Q: The target is an ArsR family transcriptional regulator from Pseudomonadota: MVFSGDAAPPLRTGPRDPALRKARICYDHLAGEMGVRLFERMVQDRWLADDLSITTRGTAKLAEIGLSLADLPPSNRPMCRACLDWSQRRQHLAGRLGQAVLDRMLAQTWARRMPNSRVISFTPEGERRFNAWVG

The starting minibinder is: NNIDVKKLVDFNVKELMDELKKQGLSPDTVEDIFFAWLKEKGKAENLSEDEKMKMIHEFMELLVEYDEKLEKEEKQQ

The predicted pose of the binder on its target:
């Protein structure tokens, strides 16, 4: 009989710090639970097509937060890319759009970057706005 | 962390990861150091956005492997 010493807890994923797990910056885009939730909603509700191109519905949803694709700086970067989120073992939105969405949330003061940290800290009102927008 | 990432700018992603694992740093701290290192390496080598994203992709795969290895070691204690 193998005793409880060998029955470690199920594998934990991601940062030990709950704030980092919830929302953090990954290079220039939103990662963590909130980043994954956003990307999965975009795919599930077809803001993005299967090839990650932005649909008409996606364009309308982005406009709800004041984001116009025509206003983005010129770039050779892919508009949308999936990025592995090591904390969730799922994907979050990267590419030009990933950067633009995070920048927009910060500009609207839904959240702020914490000093000396990768945490993206949502205010209570910012989180309510994120939840209303993402669903 | 006490890591001076400017002294590591000549490392590639794998070499950086190996060094940080050797020091026993947590995955949280490794991620912090990676992005600080990427900023310094990007400046030193004038990396394009595509080159940085490739390094990020490689790093994330290695970080998942490291995180899983640490979890399995904790499970066996």
């Amino acid at each position: 009989m193998v005793f409880s010493g060998d029955a470690a807890p199920p594998l934990r994923t991601g940062p030990r710090d709950p704030a980092l797990r919830k929302a953090r910056i990954c290079y220039d885009h939103l990662a963590g639970e909130m980043g994954v939730r956003l990307f999965e909603r975009m795919v599930q509700d077809r803001w993005l097509a299967d090839d990650l191109s932005i649909t008409t519905r996606g364009t309308a949803k982005l406009a709800e937060i004041g984001l116009s694709l025509a206003d983005l700086p010129p770039s050779n970067r892919p508009m949308c890319r999936a990025c592995l989120d090591w904390s969730q073992r799922r994907q979050h939105l990267a590419g030009r759009l990933g950067q633009a969405v995070l920048d927009r949330m910060l500009a609207q003061t839904w959240a702020r970057r914490m000093p000396n940290s990768r945490v993206i800290s949502f205010t209570p009102e910012g989180e309510r706005r994120f939840n209303a927008w993402v669903g | 962390n006490n890591i001076d990432v400017k002294k590591l700018v000549d490392f590639n992603v794998k070499e950086l990861m190996d060094e940080l694992k050797k020091q026993g740093l947590s995955p949280d701290t490794v991620e912090d150091i990676f992005f600080a290192w990427l900023k310094e390496k990007g400046k030193a080598e004038n990396l394009s956005e595509d080159e940085k994203m490739k390094m990020i992709h490689e790093f994330m795969e290695l970080l998942v492997e490291y995180d899983e290895k640490l979890e399995k070691e904790e499970k066996q204690q």

A: All structures and binding outcomes here are computed predictions, and none has been measured.

Q: The first variant combines E31->S and K52->L. Binder E31 forms salt bridges with target R24 and R118 and hydrogen-bonds to W86, while binder K52 hydrogen-bonds to target Y27. How does binding shift, if at all?

A: It is predicted to shift downward. S31 touches W86 and hydrogen-bonds to R118, but both salt bridges disappear. L52 meets Y27 without a hydrogen bond. Either loss could contribute, and the starting design remains the baseline.

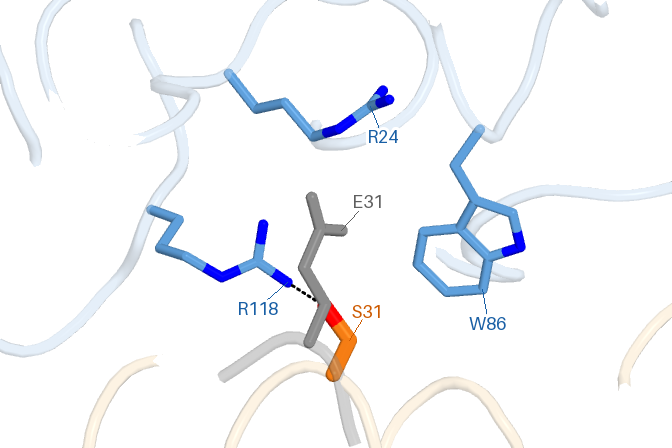
E31->S near target R24, W86 and R118, with the old side chain gray, the new one orange and target residues blue. Only one of the repeated predictions is pictured each time, with dashes for its possible hydrogen bonds; the text goes by what most predictions agree on, which may be fewer bonds.

Q: Next come E31->D, D32->S, M60->E and V64->M. Binder E31 and D32 both pair with target R118, while M60 and V64 cover target L84 and W86. Does this help or harm binding?

A: It harms predicted binding. The shorter D31 keeps R118 but misses R24, S32 has no steady partner, and M64 leaves W86. E60 brings charge to a hydrophobic patch and hardly engages it. No single swap can be blamed.

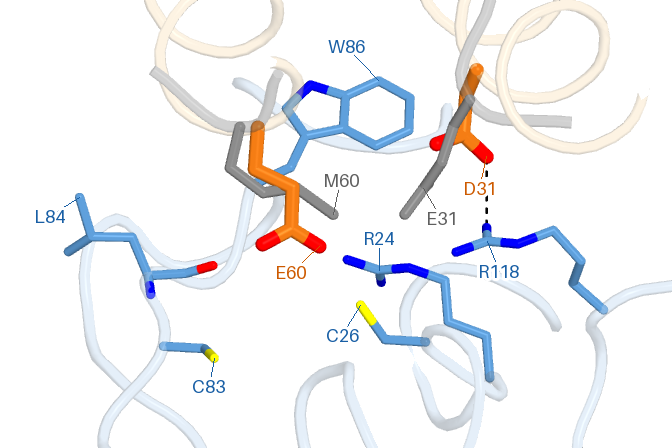
E31->D and M60->E near target R24, L84, W86 and R118.

Q: Take E31->Q with E71->K. Binder E31 bridges two arginines, and E71 pairs with target R16 beside L11 and R12. Would this raise or lower binding?

A: Lower it sharply, the prediction says. Q31 keeps only a hydrogen bond to R118. K71 bonds to the R12 and G14 backbone but lies against positively charged R16. Giving up two acids on an arginine-rich surface is the likely cost.

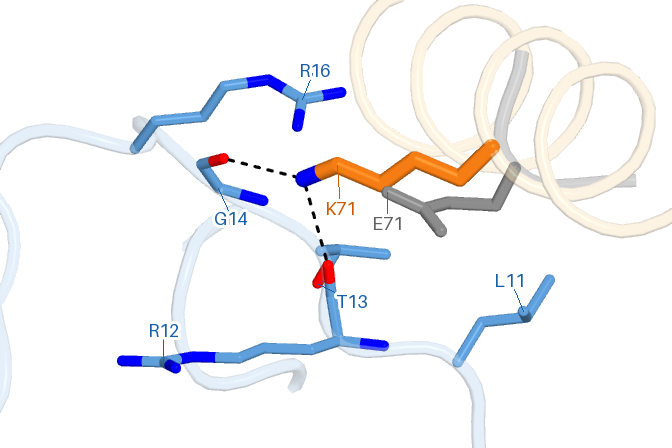
E71->K near target R12, G14 and R16.

Q: Binder D67 touches target W86 and hydrogen-bonds to the G14 backbone. Does binding shift with D67->Y?

A: Predicted binding hardly shifts. The ring spreads across target T13, G14, W86, S87 and R89, perhaps offsetting the lost hydrogen bond. The baseline keeps D67.

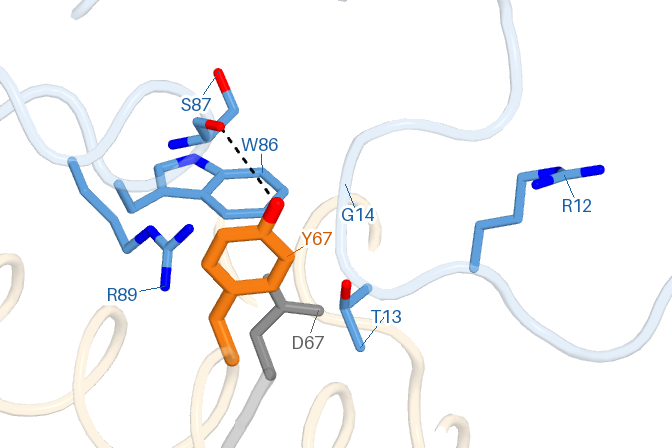
D67->Y near target T13, G14, W86, S87 and R89.

Q: Binder V64 rests against target L84, W86 and R89. Does V64->Y help or harm?

A: It helps in the model, and this variant becomes the baseline. Y64 leaves L84 but reaches T13 while keeping W86 and R89. Its broad ring may suit the flat indole and guanidinium groups there.

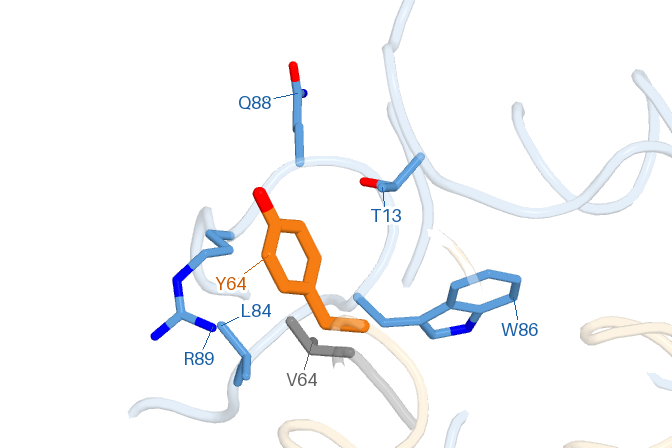
V64->Y near target T13, L84, W86 and R89.

Q: Now E49->K with L70->G. Binder E49 hydrogen-bonds to target Y27 and pairs with R77, while L70 only grazes target R16. Is binding expected to rise or fall?

A: To fall steeply. K49 finds a hydrogen bond to target Q99 but puts positive charge next to R77. G70 has no steady contact, and glycine tends to destabilize helices. Both could matter.

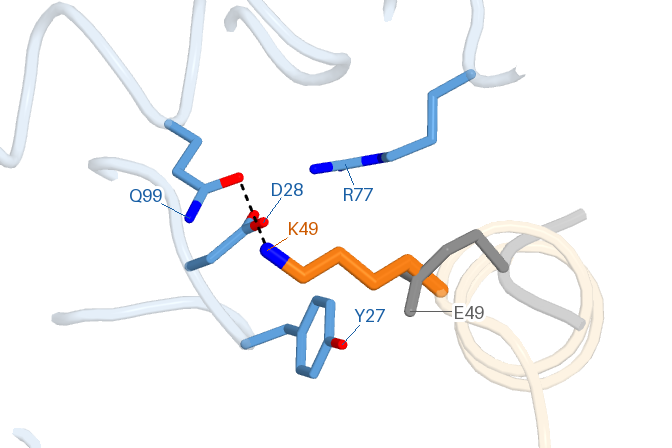
E49->K near target Y27, R77 and Q99.

Q: Consider F35->I, E49->D, E61->Y and E71->Q. Binder F35 lies against target C26 and Y27, E49 engages Y27 and R77, E61 pairs with R89, and E71 contacts R12 and T13. Which way does binding shift?

A: Far downward, as modelled. I35 trades C26 for R118, D49 merely touches R77, Y61 touches L84 without the R89 salt bridge, and Q71 settles by L11 and R12. Weaker charge pairing may contribute, but these effects cannot be separated.

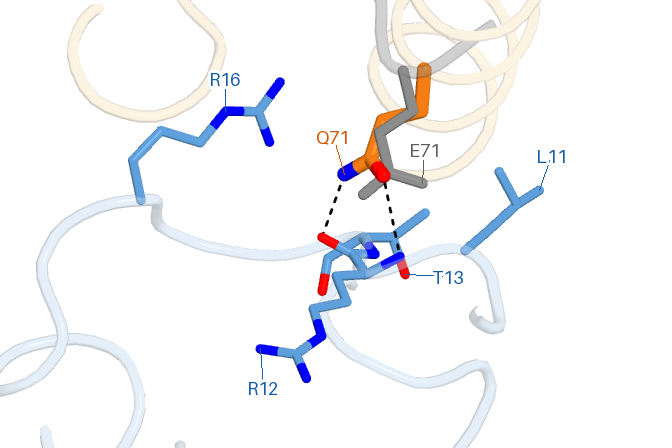
E71->Q near target L11, R12, T13 and R16.

Q: Binder D28 nestles against target P15, R16 and L20, hydrogen-bonding to the backbone of R16 and D17. Does D28->E help or harm?

A: The prediction is that it harms. E28 keeps P15 and the R16 backbone bond but loses L20 and D17. The charge is unchanged, so the extra length probably fits this arrangement of the loop less well.

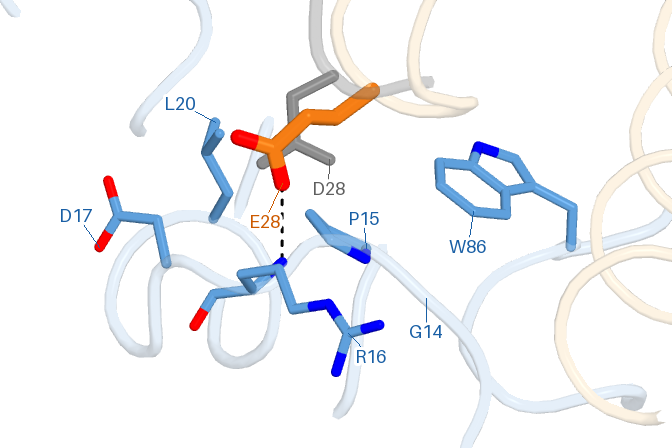
D28->E near target P15, R16, D17 and L20.

Q: What about D28->Q with Y64->W? Binder D28 holds that same loop, and Y64 meets target T13, W86 and R89. Would binding go up or down?

A: Far down, by prediction, with no reliable bound arrangement emerging. That leaves no trustworthy contacts to say whether the lost charge or the larger ring is responsible.

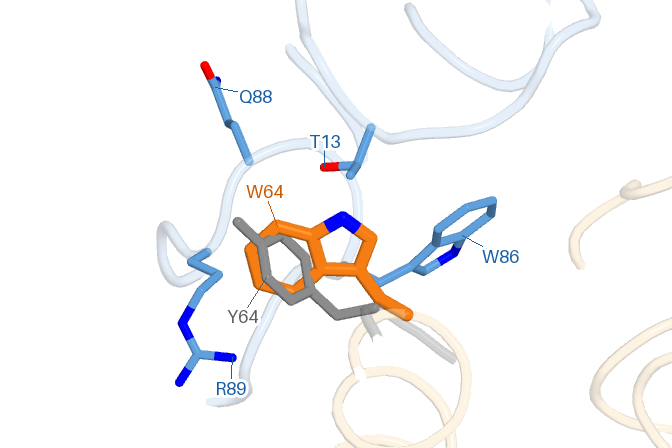
Y64->W laid onto the earlier design's pose, near target T13, W86 and R89.

Q: The next variant has E49->D, M53->F, H57->Q and Y64->V. Binder E49 engages target Y27 and R77, M53 touches R81, H57 brushes L84, and Y64 meets T13, W86 and R89. How does binding shift?

A: Upward in the prediction, so all four enter the baseline. D49 pairs with R77 and R81, F53 covers R81 and C83, and Q57 touches C83 and hydrogen-bonds to the L84 backbone. The restored V64 keeps W86 and R89. A closer hold on this target strand may explain the gain, though no swap earns the credit alone.

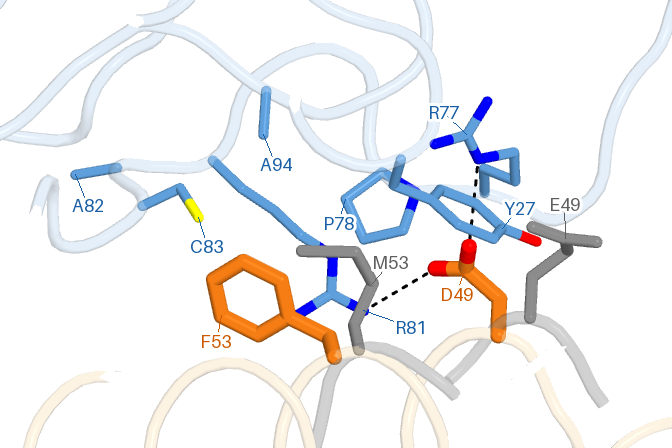
M53->F and E49->D near target Y27, R77, R81 and C83.

Q: Binder D67 now pairs with target R16, bonds to the G14 backbone and touches T13 and W86. Is D67->M a help or a harm?

A: A large predicted harm. M67 keeps T13 and W86 but loses both polar links. Unlike the tyrosine tried earlier, it adds no wider contact that might compensate.

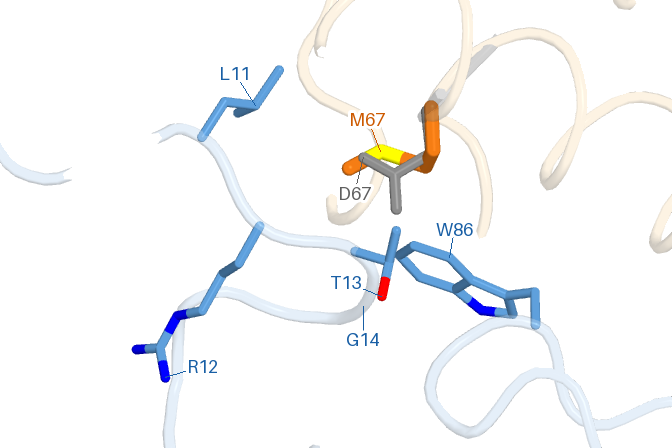
D67->M near target T13, G14 and W86, with the old binder laid onto the new pose.

Q: Binder Q57 touches target C83 and bonds to the L84 backbone. Would Q57->L raise or lower binding?

A: Lower it, the model suggests. L57 still meets C83, but its side chain cannot hydrogen-bond. This points to the backbone bond as a useful part of glutamine's contribution.

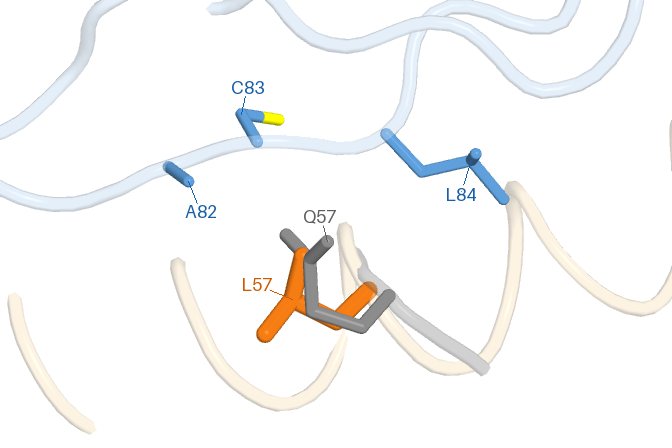
Q57->L near target A82, C83 and L84.

Q: Try V30->M with D49->E. Binder V30 has no steady target contact, and D49 pairs with target R77 and R81. Does binding shift?

A: Predicted binding shifts upward, and both swaps join the baseline. The longer E49 gives up R81 but keeps R77 and regains its hydrogen bond to Y27. That reach may help, although an indirect effect of M30, which also lacks steady contact, cannot be excluded.

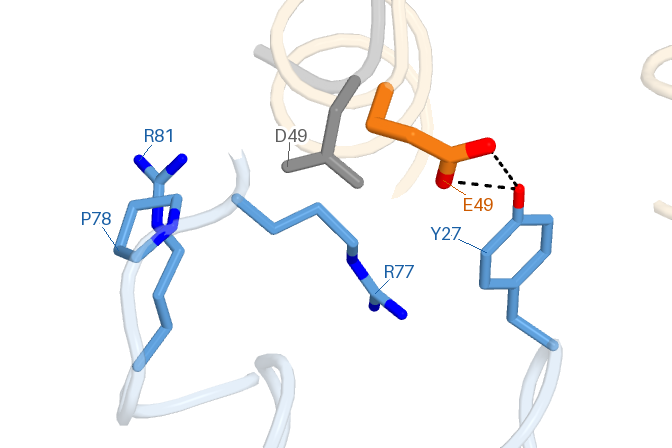
D49->E near target Y27, R77 and R81.

Q: Next are D32->F, F35->Y, M60->L and E68->D. Binder D32 pairs with target R118, F35 meets C26 and Y27, M60 covers L84 and W86, and E68 pairs with and lies along R89. Do these help or harm?

A: They harm computed binding. F32 leans on R118 without a salt bridge, and D68 keeps its salt bridge but loses the packing. Y35 and L60 retain their partners, with Y35 adding R118. The altered arginine contacts are plausible causes, though neither is isolated.

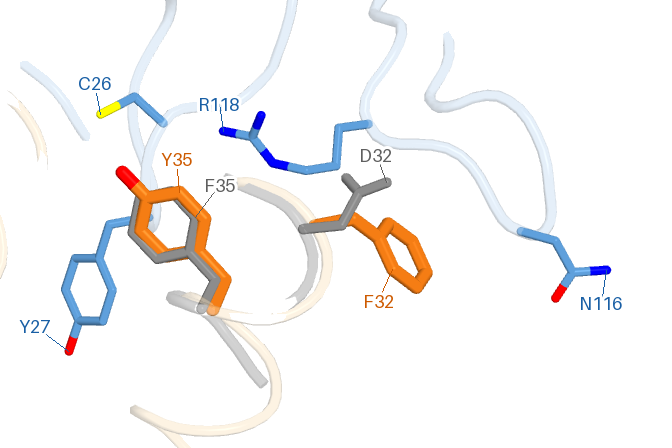
F35->Y and D32->F near target C26, Y27 and R118.

Q: On this baseline, binder D28 touches target P15 and bonds to the R16 backbone, while its own backbone bonds to R118. Would D28->E raise or lower binding here?

A: Neither, really, in the prediction, so D28 stays. E28 keeps P15 and R16, though not the R118 bond. The L20 and D17 contacts it lost earlier are already absent, which may explain why the same swap now matters little.

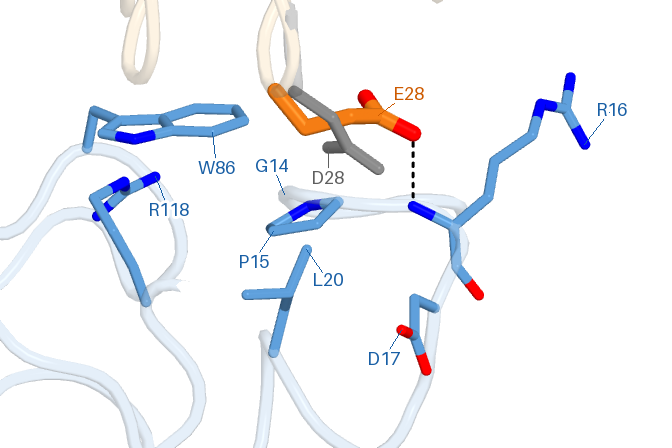
D28->E near target P15, R16 and R118.

Q: Now E31->F with L38->V. Binder E31 links target R24, R118 and W86, while L38 just skims target Y27. What shift follows?

A: A large predicted drop. F31 rests against W86 and R118 but offers neither salt bridges nor a hydrogen bond, and V38 has no steady contact. Losing E31's polar network is the likelier cause, though the swaps come together.

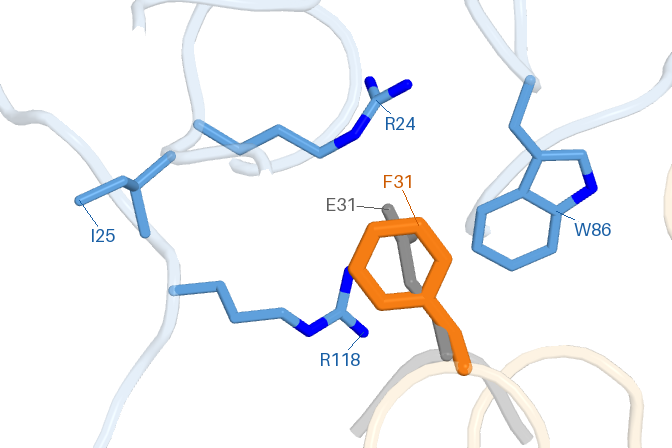
E31->F near target R24, W86 and R118.

Q: Take F53->I with D67->V. Binder F53 covers target R81 and C83, while D67 bonds to the G14 backbone, touches W86 and pairs with R89. Help or harm?

A: Severe harm is predicted, and the binder's pose shifts. I53 trades C83 for R77, while V67 touches T13, W86 and R89 without polar bonds. That echoes D67->M, but losing the ring at 53 may also count.

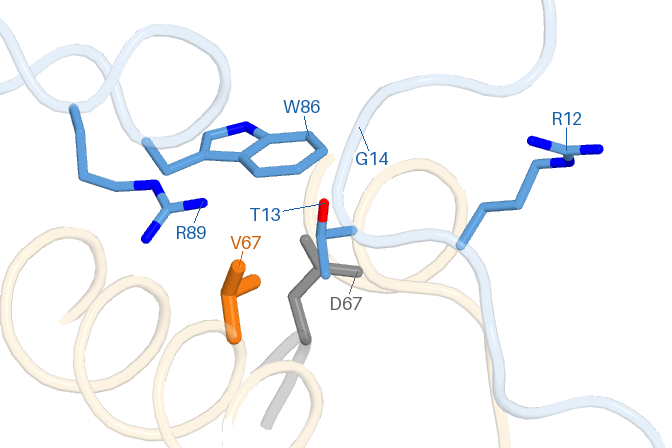
D67->V near target T13, G14, W86 and R89.

Q: Which design comes out best overall?

A: The baseline reached with V30->M and D49->E. It differs from the start by V30->M, M53->F and H57->Q, since positions 49 and 64 return to their original residues. Its predicted binding is far better than the start's, and its interface is modelled with confidence.

Its sequence is: NNIDVKKLVDFNVKELMDELKKQGLSPDTMEDIFFAWLKEKGKAENLSEDEKFKMIQEFMELLVEYDEKLEKEEKQQ

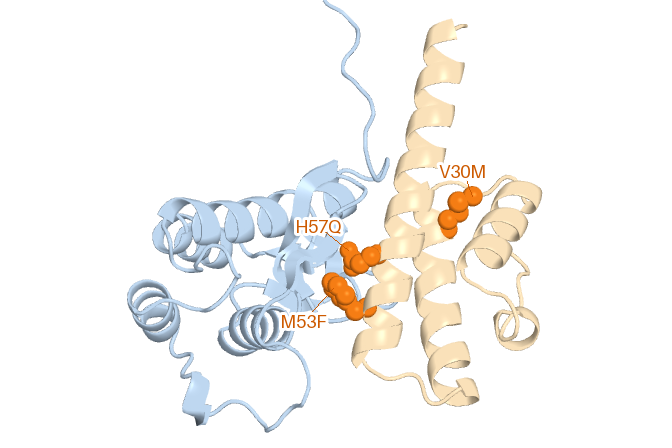
The whole final complex, with the target pale blue, the binder pale orange and side chains that differ from the start as orange spheres.

Q: What does this target want from a binder?

A: The predictions favor a hydrophobic center ringed by acids, presented by the binder's second and third helices. Binder P27, M60, L63 and V64 surround target W86, while binder F35 and I56 meet target Y27. Position 64 also accepts tyrosine. Along the target's R81 to L84 stretch, the best design places a phenylalanine at binder 53 and a glutamine at 57 that can bond to the backbone.

The acids meet the target's arginines: binder E31 with R24 and R118, D32 with R118, E49 with R77, D50 with R81, D67, E68 and E71 with R89, and E74 with R12 and R16. Length appears to matter too. The predictions favor glutamate's reach at binder 31 and possibly 49, and aspartate at 28 and 67 for bonding to the target's loop backbone, although glutamate at 28 and tyrosine at 67 can be tolerated.

They disfavor methionine at binder 67 and leucine at 57. With less certainty, because these swaps come in groups, they also argue against replacing E31, putting lysine at 49 or 71 beside target arginines, or adding charge at the hydrophobic position 60.